# Fitting a helical minibinder to glycine cleavage system protein H

How does a helix grip a surface where oily and polar groups sit side by side? This site on glycine cleavage system protein H, from a Gammaproteobacteria bacterium, is built from strands, loops and a stretch of helix, with leucine and valine among serines, threonines and glutamates. A binder has to cover the hydrophobic side chains while leaving their polar neighbours water or another partner.

Every structure and binding effect here comes from computation, not from measurement.

The target sequence: MPDRHSWLPSDRVYDSESYLWVKSEPDTEYLQVGIGSPAVESLGELAYLTLAEPGSQVVRGQSVGSMEAAKMTGDIVSPVSGTIVNRNESALENPRMVSTDPYGAGWLLAIEPLSWTTESSQLHDSDSLFELLPVDLRGQHNDA

The starting 78-residue minibinder: SENETLEELEEKFDELMERLRRVKTPKAQATYEFVATVWENFLETASPEGYRETAIKELRKLIRVIRRQLEAEAEAAQ

In silico complex, binder last:
Amino acid sequence: MPDRHSWLPSDRVYDSESYLWVKSEPDTEYLQVGIGSPAVESLGELAYLTLAEPGSQVVRGQSVGSMEAAKMTGDIVSPVSGTIVNRNESALENPRMVSTDPYGAGWLLAIEPLSWTTESSQLHDSDSLFELLPVDLRGQHNDA
Amino acid sequence: SENETLEELEEKFDELMERLRRVKTPKAQATYEFVATVWENFLETASPEGYRETAIKELRKLIRVIRRQLEAEAEAAQ
Repeated sequence: MPDRHSWLPSDRVYDSESYLWVKSEPDTEYLQVGIGSPAVESLGELAYLTLAEPGSQVVRGQSVGSMEAAKMTGDIVSPVSGTIVNRNESALENPRMVSTDPYGAGWLLAIEPLSWTTESSQLHDSDSLFELLPVDLRGQHNDA
Repeated sequence: SENETLEELEEKFDELMERLRRVKTPKAQATYEFVATVWENFLETASPEGYRETAIKELRKLIRVIRRQLEAEAEAAQ
């Protein structure tokens, strides 16, 4: 089991319903978006991935893609409003990388945000998200 | 532009949204609905604390989106 800090890195924020993460890109105003480990564990290994095209205008709460994995399928629901400026074409060609490196090479979208000041208040840092998780999940990743 | 009041930006926003609404292309209509939705969500969730500063920043970004689309429509119409 990865420890808590590897499981939920502290350098980004998280949506508590989808477990997607949002991280500022260095030297840009863009936000990177990806899937967090709690969601990877629930879905299993990804077999198929779709993502909206760059240039798409998206609203927080809108579906921007879909995932199909061994255990289930699910929509990718954007945690932020803005314009998609890039998507991970490597992940589209090899969805397993999202499952194996969800916080690094497995990123999904880059978004130029419109409402980040207000929307970021709806997201959680690592510690806050951990406290919201179901008790059985917290027990598997708790630091001793 | 940095001296514009919130009320001046709201009036400018309303004028530009009306201009965008009158352009009947699919892209202009899609941008109109996107901007309207983003602004409505802002109004529903914005904190009273610091509202004026936050609203000014939001409107400037939305106005830029509208203007970019209006410019693209004008170029396509030539």

The binder meets the target with its second and third helices. Each design applies one or more swaps to the working design, meaning the best one so far.

## 1. T31R, E58V and K61N

Binder Thr31 grazes target Gln57, Glu58 hydrogen-bonds to target Ser115, and Lys61 lies against target Leu114. If T31R, E58V and K61N are made, does binding suffer?

Yes, predicted binding suffers badly, and the starting design stays. No reliable bound arrangement emerges, so there are no new contacts to read, and the blame cannot be divided among the swaps.

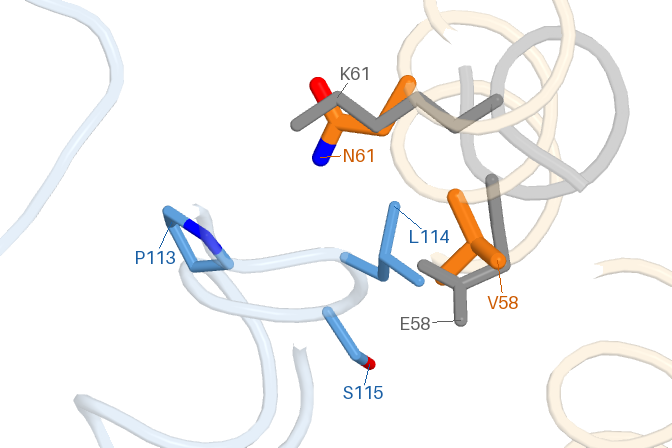
K61N and E58V near target Pro113, Leu114 and Ser115, with old side chains in gray, new ones in orange and target residues in blue. In every panel, a dashed line is a polar contact in that particular model; only those that persist from model to model count as bonds in the text.

## 2. F42M

Phe42, on the binder's second helix, only brushes target Thr118. Is F42M likely to hurt the interaction?

No, it is predicted to help greatly, and it enters the working design. Met42 settles against Thr118, while binder Val38 gains target Ser81 and binder Thr45 gains target Thr118 and Gln122. A flexible chain may let the helix seat more closely than a rigid ring does.

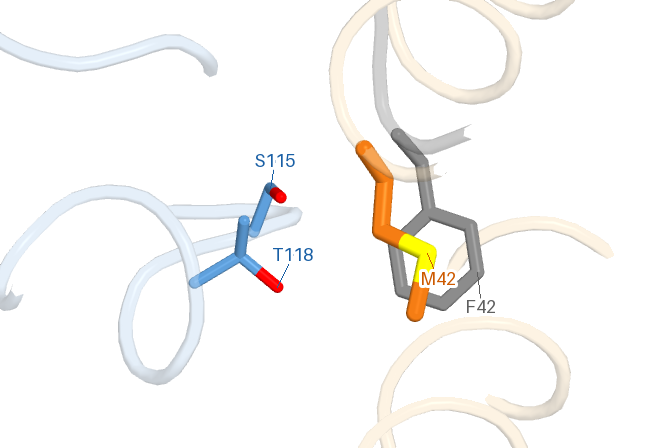
F42M beside target Ser115 and Thr118.

## 3. F34M

Binder Phe34, on the second helix, covers target Gln57, Val58, Val59, Gly82 and Leu114. What is the call on F34M: keep, cut or indifferent?

Cut, since computed binding worsens sharply. Met34 gives up Val58 and Gly82, and binder Val38 loses target Ser81. In this setting, the slimmer side chain seems to cover the patch less well.

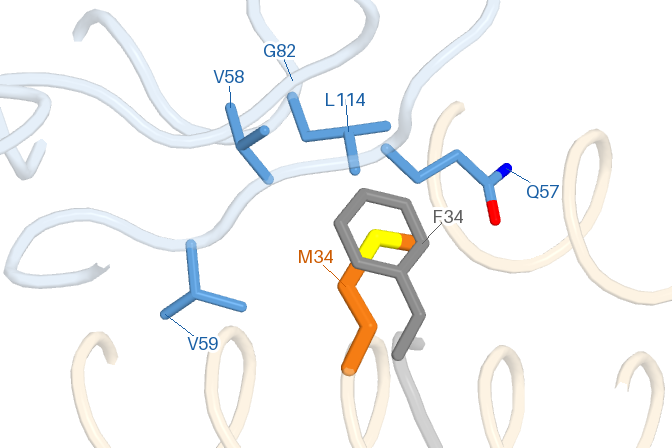
F34M among target Gln57, Val58, Val59, Gly82 and Leu114.

## 4. L62A and V65M

On the binder's third helix, Leu62 and Val65 both rest on target Leu114. What do L62A and V65M do to binding?

They enhance predicted binding, and both are carried forward. Ala62 and Met65 only skim Leu114, with Met65 also near target Gln57 and Thr83. Binder Val38 now reaches Leu114, while Lys61 loses it. Less bulk at position 62 may let the helices resettle around that leucine, though neither swap is tested alone.

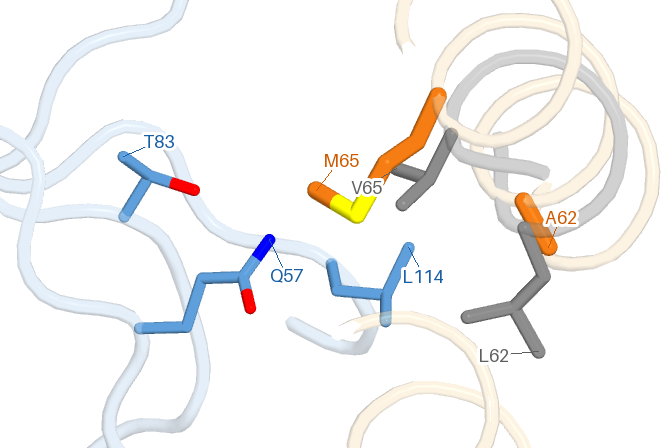
V65M and L62A with target Gln57, Thr83 and Leu114.

## 5. A30S and V38L

Binder Ala30 just reaches target Gln57, and Val38 sits against target Ser81 and Leu114. Would binding suffer with A30S and V38L?

Yes, modelled binding falls steeply. Ser30 hydrogen-bonds to Gln57 and Leu38 adds target Val59, but binder Thr37 and Thr45 lose their packing. The larger leucine may prop the second helix away, although the serine could share the blame.

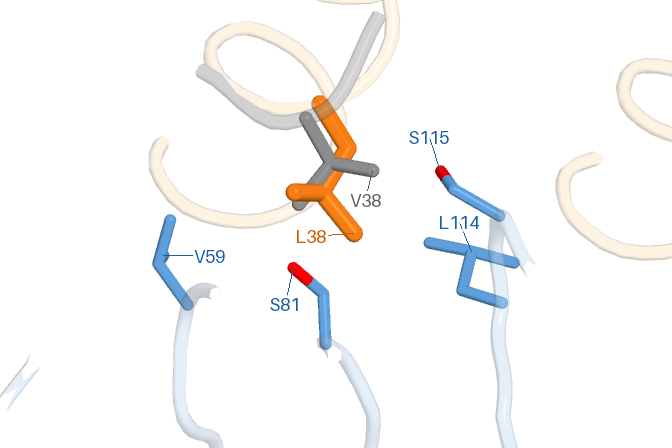
V38L with target Val59, Ser81, Leu114 and Ser115.

## 6. M42Y and E58T

Binder Met42 contacts target Thr118, while Glu58 hydrogen-bonds to target Ser115, Thr118 and the backbone of Thr117 and Thr118. Are M42Y and E58T likely to hurt?

Yes, they are predicted to hurt considerably. Tyr42 still meets Thr118, but Thr58 makes none of those hydrogen bonds, and binder Thr45 loses its packing. Threonine is probably too short, and a ring at position 42 may add to the cost.

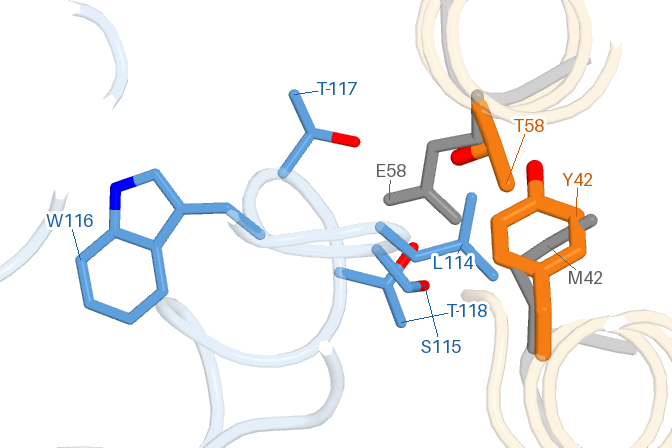
E58T and M42Y along the target stretch from Leu114 to Thr118.

## 7. F34M, V35I and E58Q

Binder Phe34 spans the patch around target Val59, Val35 grazes target Leu114, and Glu58 bonds to target Ser115, Thr117 and Thr118. Are F34M, V35I and E58Q a keep, a cut or neither?

A keep, as computed binding improves, and all three join the working design. Met34 holds the old ring's partners except target Val58, Ile35 presses on Leu114, and Gln58 lies against Leu114 while keeping a hydrogen bond to Ser115. Binder Val38, Lys61 and Met65 gain packing, while Met42 and Thr45 lose some.

F34M alone fares badly in design 3, so context appears to matter. Its companions here, or the swaps from design 4, may compensate for the missing ring.

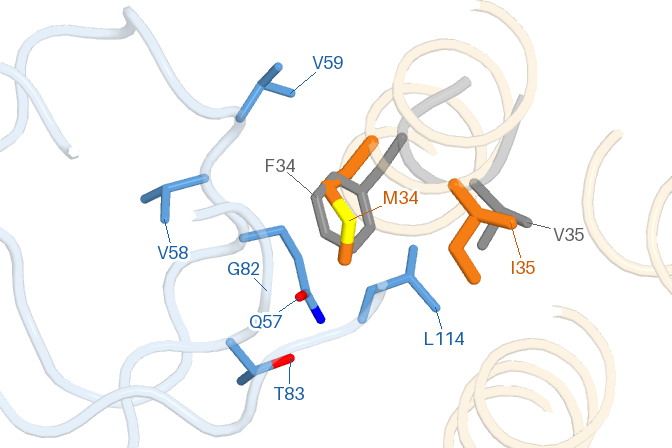
F34M and V35I with target Gln57, Val59, Gly82 and Leu114.

## 8. M42Q and T45L

Binder Met42 now lightly touches target Ser115 and Thr118, and Thr45 skims target Thr118 and Gln122. How do M42Q and T45L affect binding?

They severely impair it in the prediction. Gln42 hydrogen-bonds to Ser115 and Leu45 meets Thr118, but binder Val38 leaves target Val59 and Ser81, and binder Gln58 leaves target Leu114. Gains at the edge seem to come at the centre's expense.

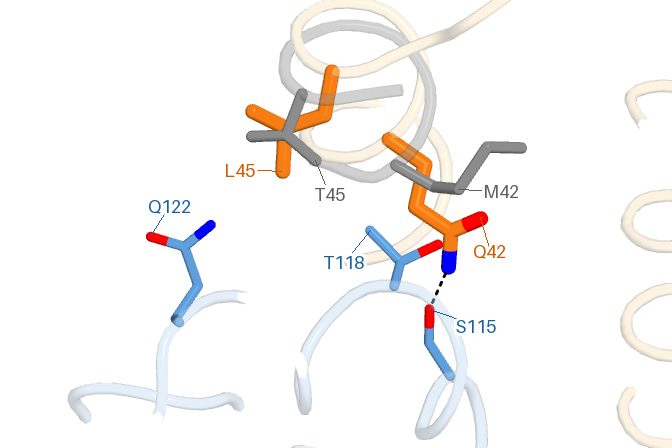
M42Q and T45L near target Ser115, Thr118 and Gln122.

## 9. A62M

Binder Ala62 makes only glancing contact with target Leu114. If A62M is made, does binding suffer?

Yes, predicted binding is far worse, and the binder can no longer be placed with confidence. There may be no room for a long side chain here, but no contacts are available to confirm that.

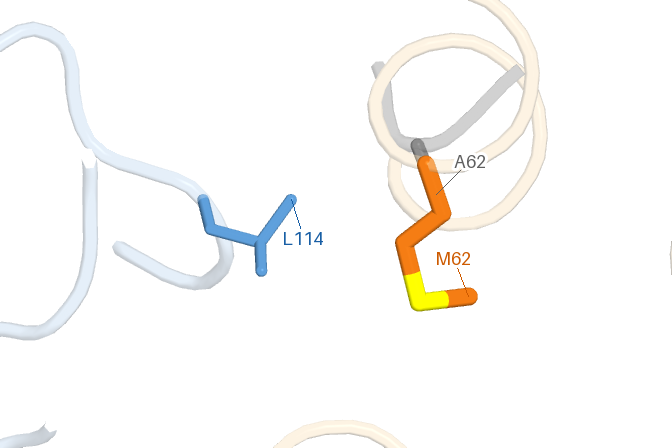
A62M beside target Leu114.

## 10. R64F

Arg64, on the binder's third helix, forms a salt bridge with target Glu29. Is R64F likely to weaken the interaction?

No, it is expected to stay about the same, and the working design keeps arginine. Phe64 only brushes target Glu112. Binder Lys61 gains packing and a salt bridge with Glu112 but loses its hydrogen bond to the backbone of target Pro113, so the changes may roughly cancel.

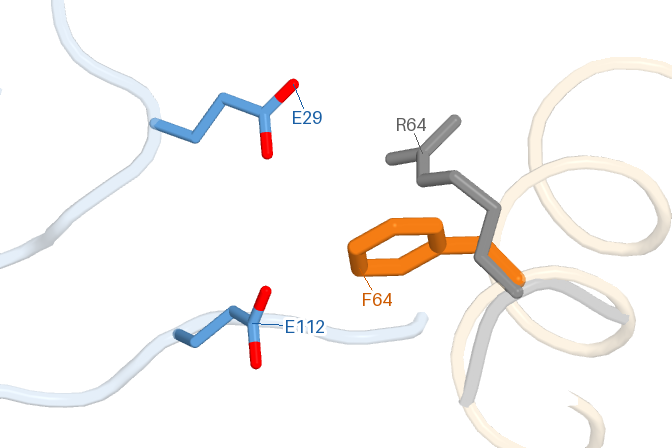
R64F with target Glu29 and Glu112.

## 11. M34L and K57Q

Binder Met34 contacts target Gln57, Val59, Gly82 and Leu114, while binder Lys57 grazes target Thr117. Should M34L and K57Q be kept or cut?

Cut, because modelled binding worsens greatly. Both positions keep their partners, and binder Arg64 gains a salt bridge to target Glu112. However, binder Val38 loses target Val59 and Ser81, and binder Met65 loses Glu112. Branched leucine may shift the helices, though its effect is not isolated.

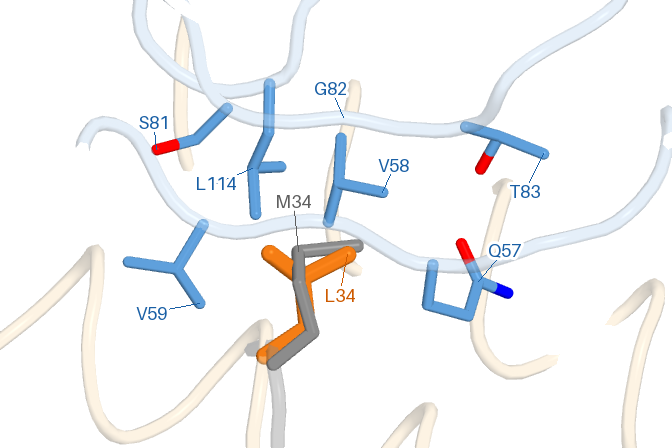
M34L among target Gln57, Val59, Gly82 and Leu114.

## 12. T37S and K57R

Binder Thr37 leans on target Val59, and Lys57 just reaches target Thr117. What do T37S and K57R do to binding?

They strongly impair computed binding. Arg57 gains a hydrogen bond to Thr117, but Ser37 hardly meets Val59. The missing threonine methyl group is a plausible cause, though the arginine cannot be cleared.

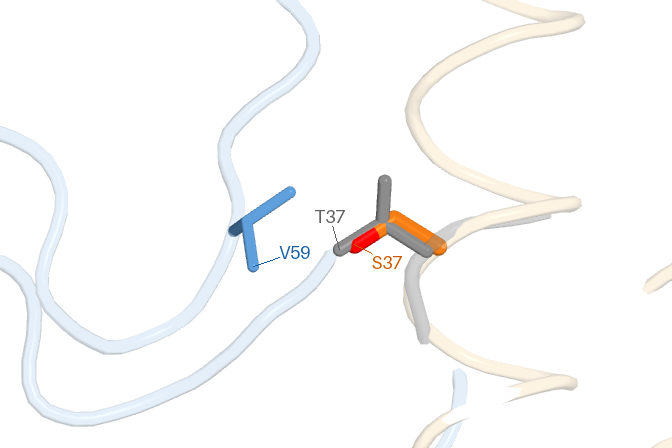
T37S beside target Val59.

## 13. M34F and N41Y

Binder Met34 lies across target Gln57, Val59, Gly82 and Leu114, and Asn41 skims that same valine. Would M34F and N41Y cost any binding?

Yes, a great deal in the prediction. Phe34 adds target Val58 and Ser81, and Tyr41 reaches target Glu119, yet binder Ile35, Val38 and Met65 all lose packing. Either ring may displace neighbours that fit well alongside methionine.

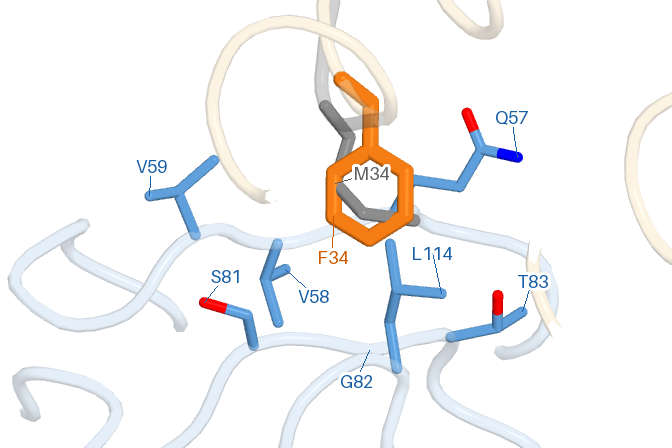
M34F among target Gln57, Val58, Val59, Ser81, Gly82 and Leu114.

## 14. A62E

Binder Ala62 sits at the fringe of target Leu114. Is A62E likely to harm the interaction?

Yes, the predicted harm is large. Glu62 presses on Leu114 and binder Gln58 bonds to that leucine's backbone, but binder Ile35 loses Leu114 and Val38 loses target Val59 and Ser81. Given the result with methionine, bulk is a likely problem, perhaps worsened by charge in an oily spot.

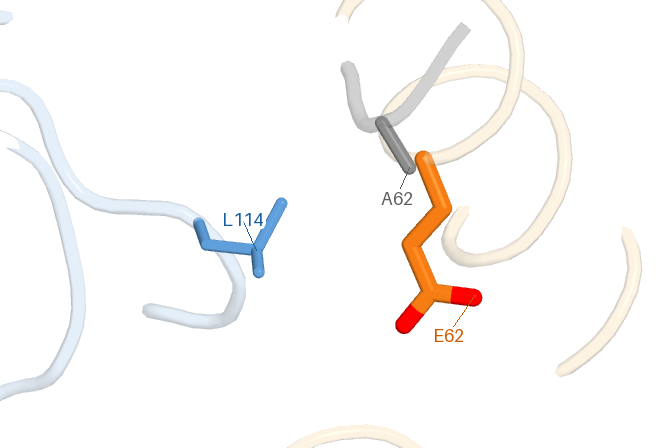
A62E beside target Leu114.

## 15. T37V, T45Y and K61F

Binder Thr37 rests on target Val59, and Thr45 brushes target Thr118 and Gln122. Binder Lys61 engages the target through a salt bridge to Glu29, a hydrogen bond to the Pro113 backbone and packing on Leu114. What is the call on T37V, T45Y and K61F?

Cut, as computed binding is far worse, with no dependable bound structure. Phenylalanine cannot replace lysine's polar interactions, which makes it a suspect, but any of the swaps could contribute.

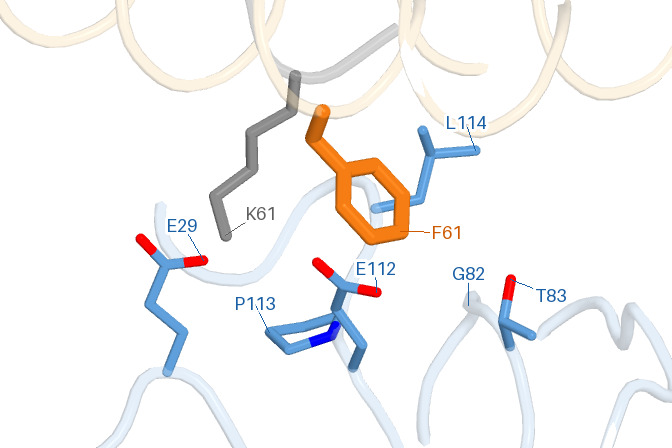
K61F with target Glu29, Glu112, Pro113 and Leu114.

## 16. M42W

Binder Met42 sits loosely by target Ser115 and Thr118. What does M42W do to binding?

It greatly weakens predicted binding. Trp42 packs against and hydrogen-bonds to Thr118, and binder Ala30 gains target Gln57, but binder Val38, Thr54 and Gln58 lose target Ser81, Thr117 and Leu114, respectively. As with phenylalanine and tyrosine, a ring here may keep the binder from seating well.

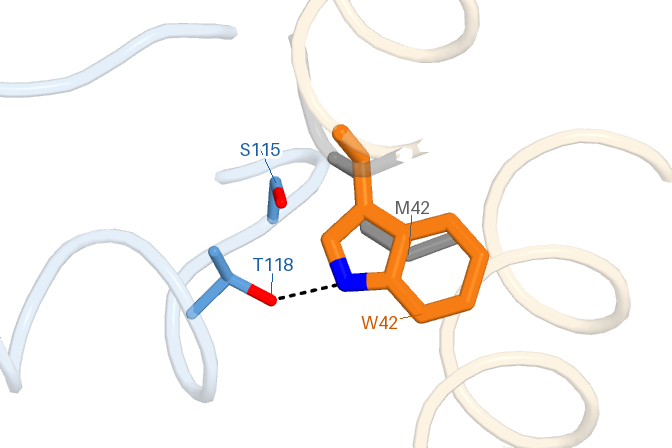
M42W beside target Ser115 and Thr118.

## 17. M65F

Binder Met65 lies against target Glu112 and Leu114. If M65F is made, does binding suffer?

Yes, modelled binding declines. Phe65 keeps both partners and binder Ala30 gains target Gln57, but binder Ile35 loses Leu114 and Val38 loses target Val59 and Ser81. The stiff ring probably fits at the second helix's expense.

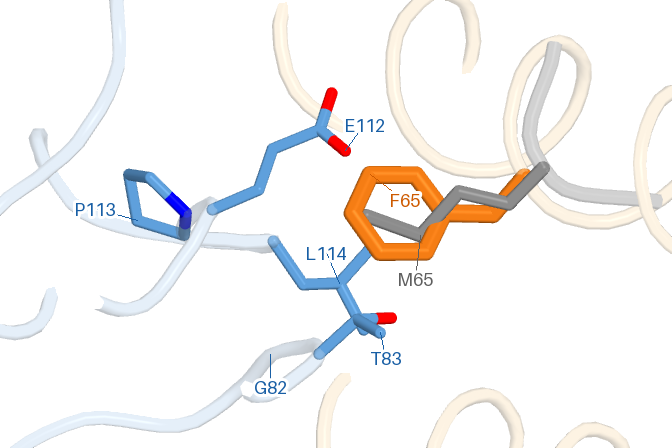
M65F with target Thr83, Glu112, Pro113 and Leu114.

## What this target wants from a binder

The best overall is design 7, which carries F34M, V35I, F42M, E58Q, L62A and V65M. It is predicted to bind far better than the start, and its interface is modelled with confidence.

Its sequence: SENETLEELEEKFDELMERLRRVKTPKAQATYEMIATVWENMLETASPEGYRETAIKQLRKAIRMIRRQLEAEAEAAQ

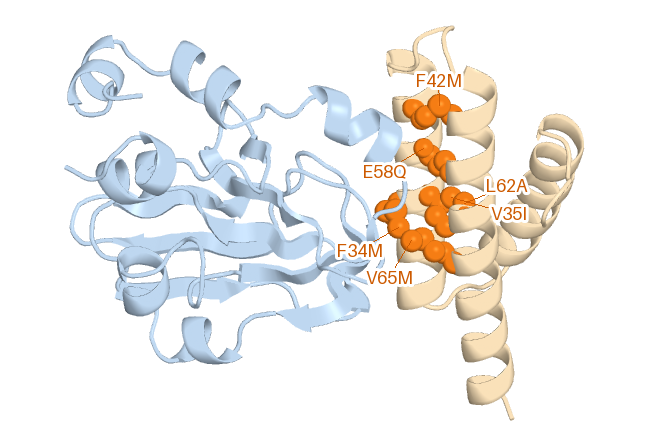
The whole final complex, with the target in pale blue, the binder in pale orange and the side chains that differ from the start as orange spheres.

The predictions favor close hydrophobic packing around target Leu114 and Val59, supplied by binder Met34, Ile35, Thr37, Val38 and Met65. The choice at position 34 depends on context, with phenylalanine preferred early and methionine working alongside the later swaps. Single swaps support a small alanine at 62 and flexible methionine over an aromatic ring at 42 and 65.

Around that core, the favored design offers polar partners. Binder Thr31 hydrogen-bonds to target Gln57, Gln58 to target Ser115, and Lys61 to the backbone of target Pro113. Binder Lys61 and Arg64 pair with target Glu29, and Arg68 with target Glu112, though Arg64 appears replaceable.

The predictions disfavor added bulk at 62, rings at 42 and 65 and, less certainly, trimming Thr37 or replacing Lys61. They also warn against new contacts that pull binder Val38 away from target Val59 and Ser81, a loss that repeatedly accompanies weaker computed binding.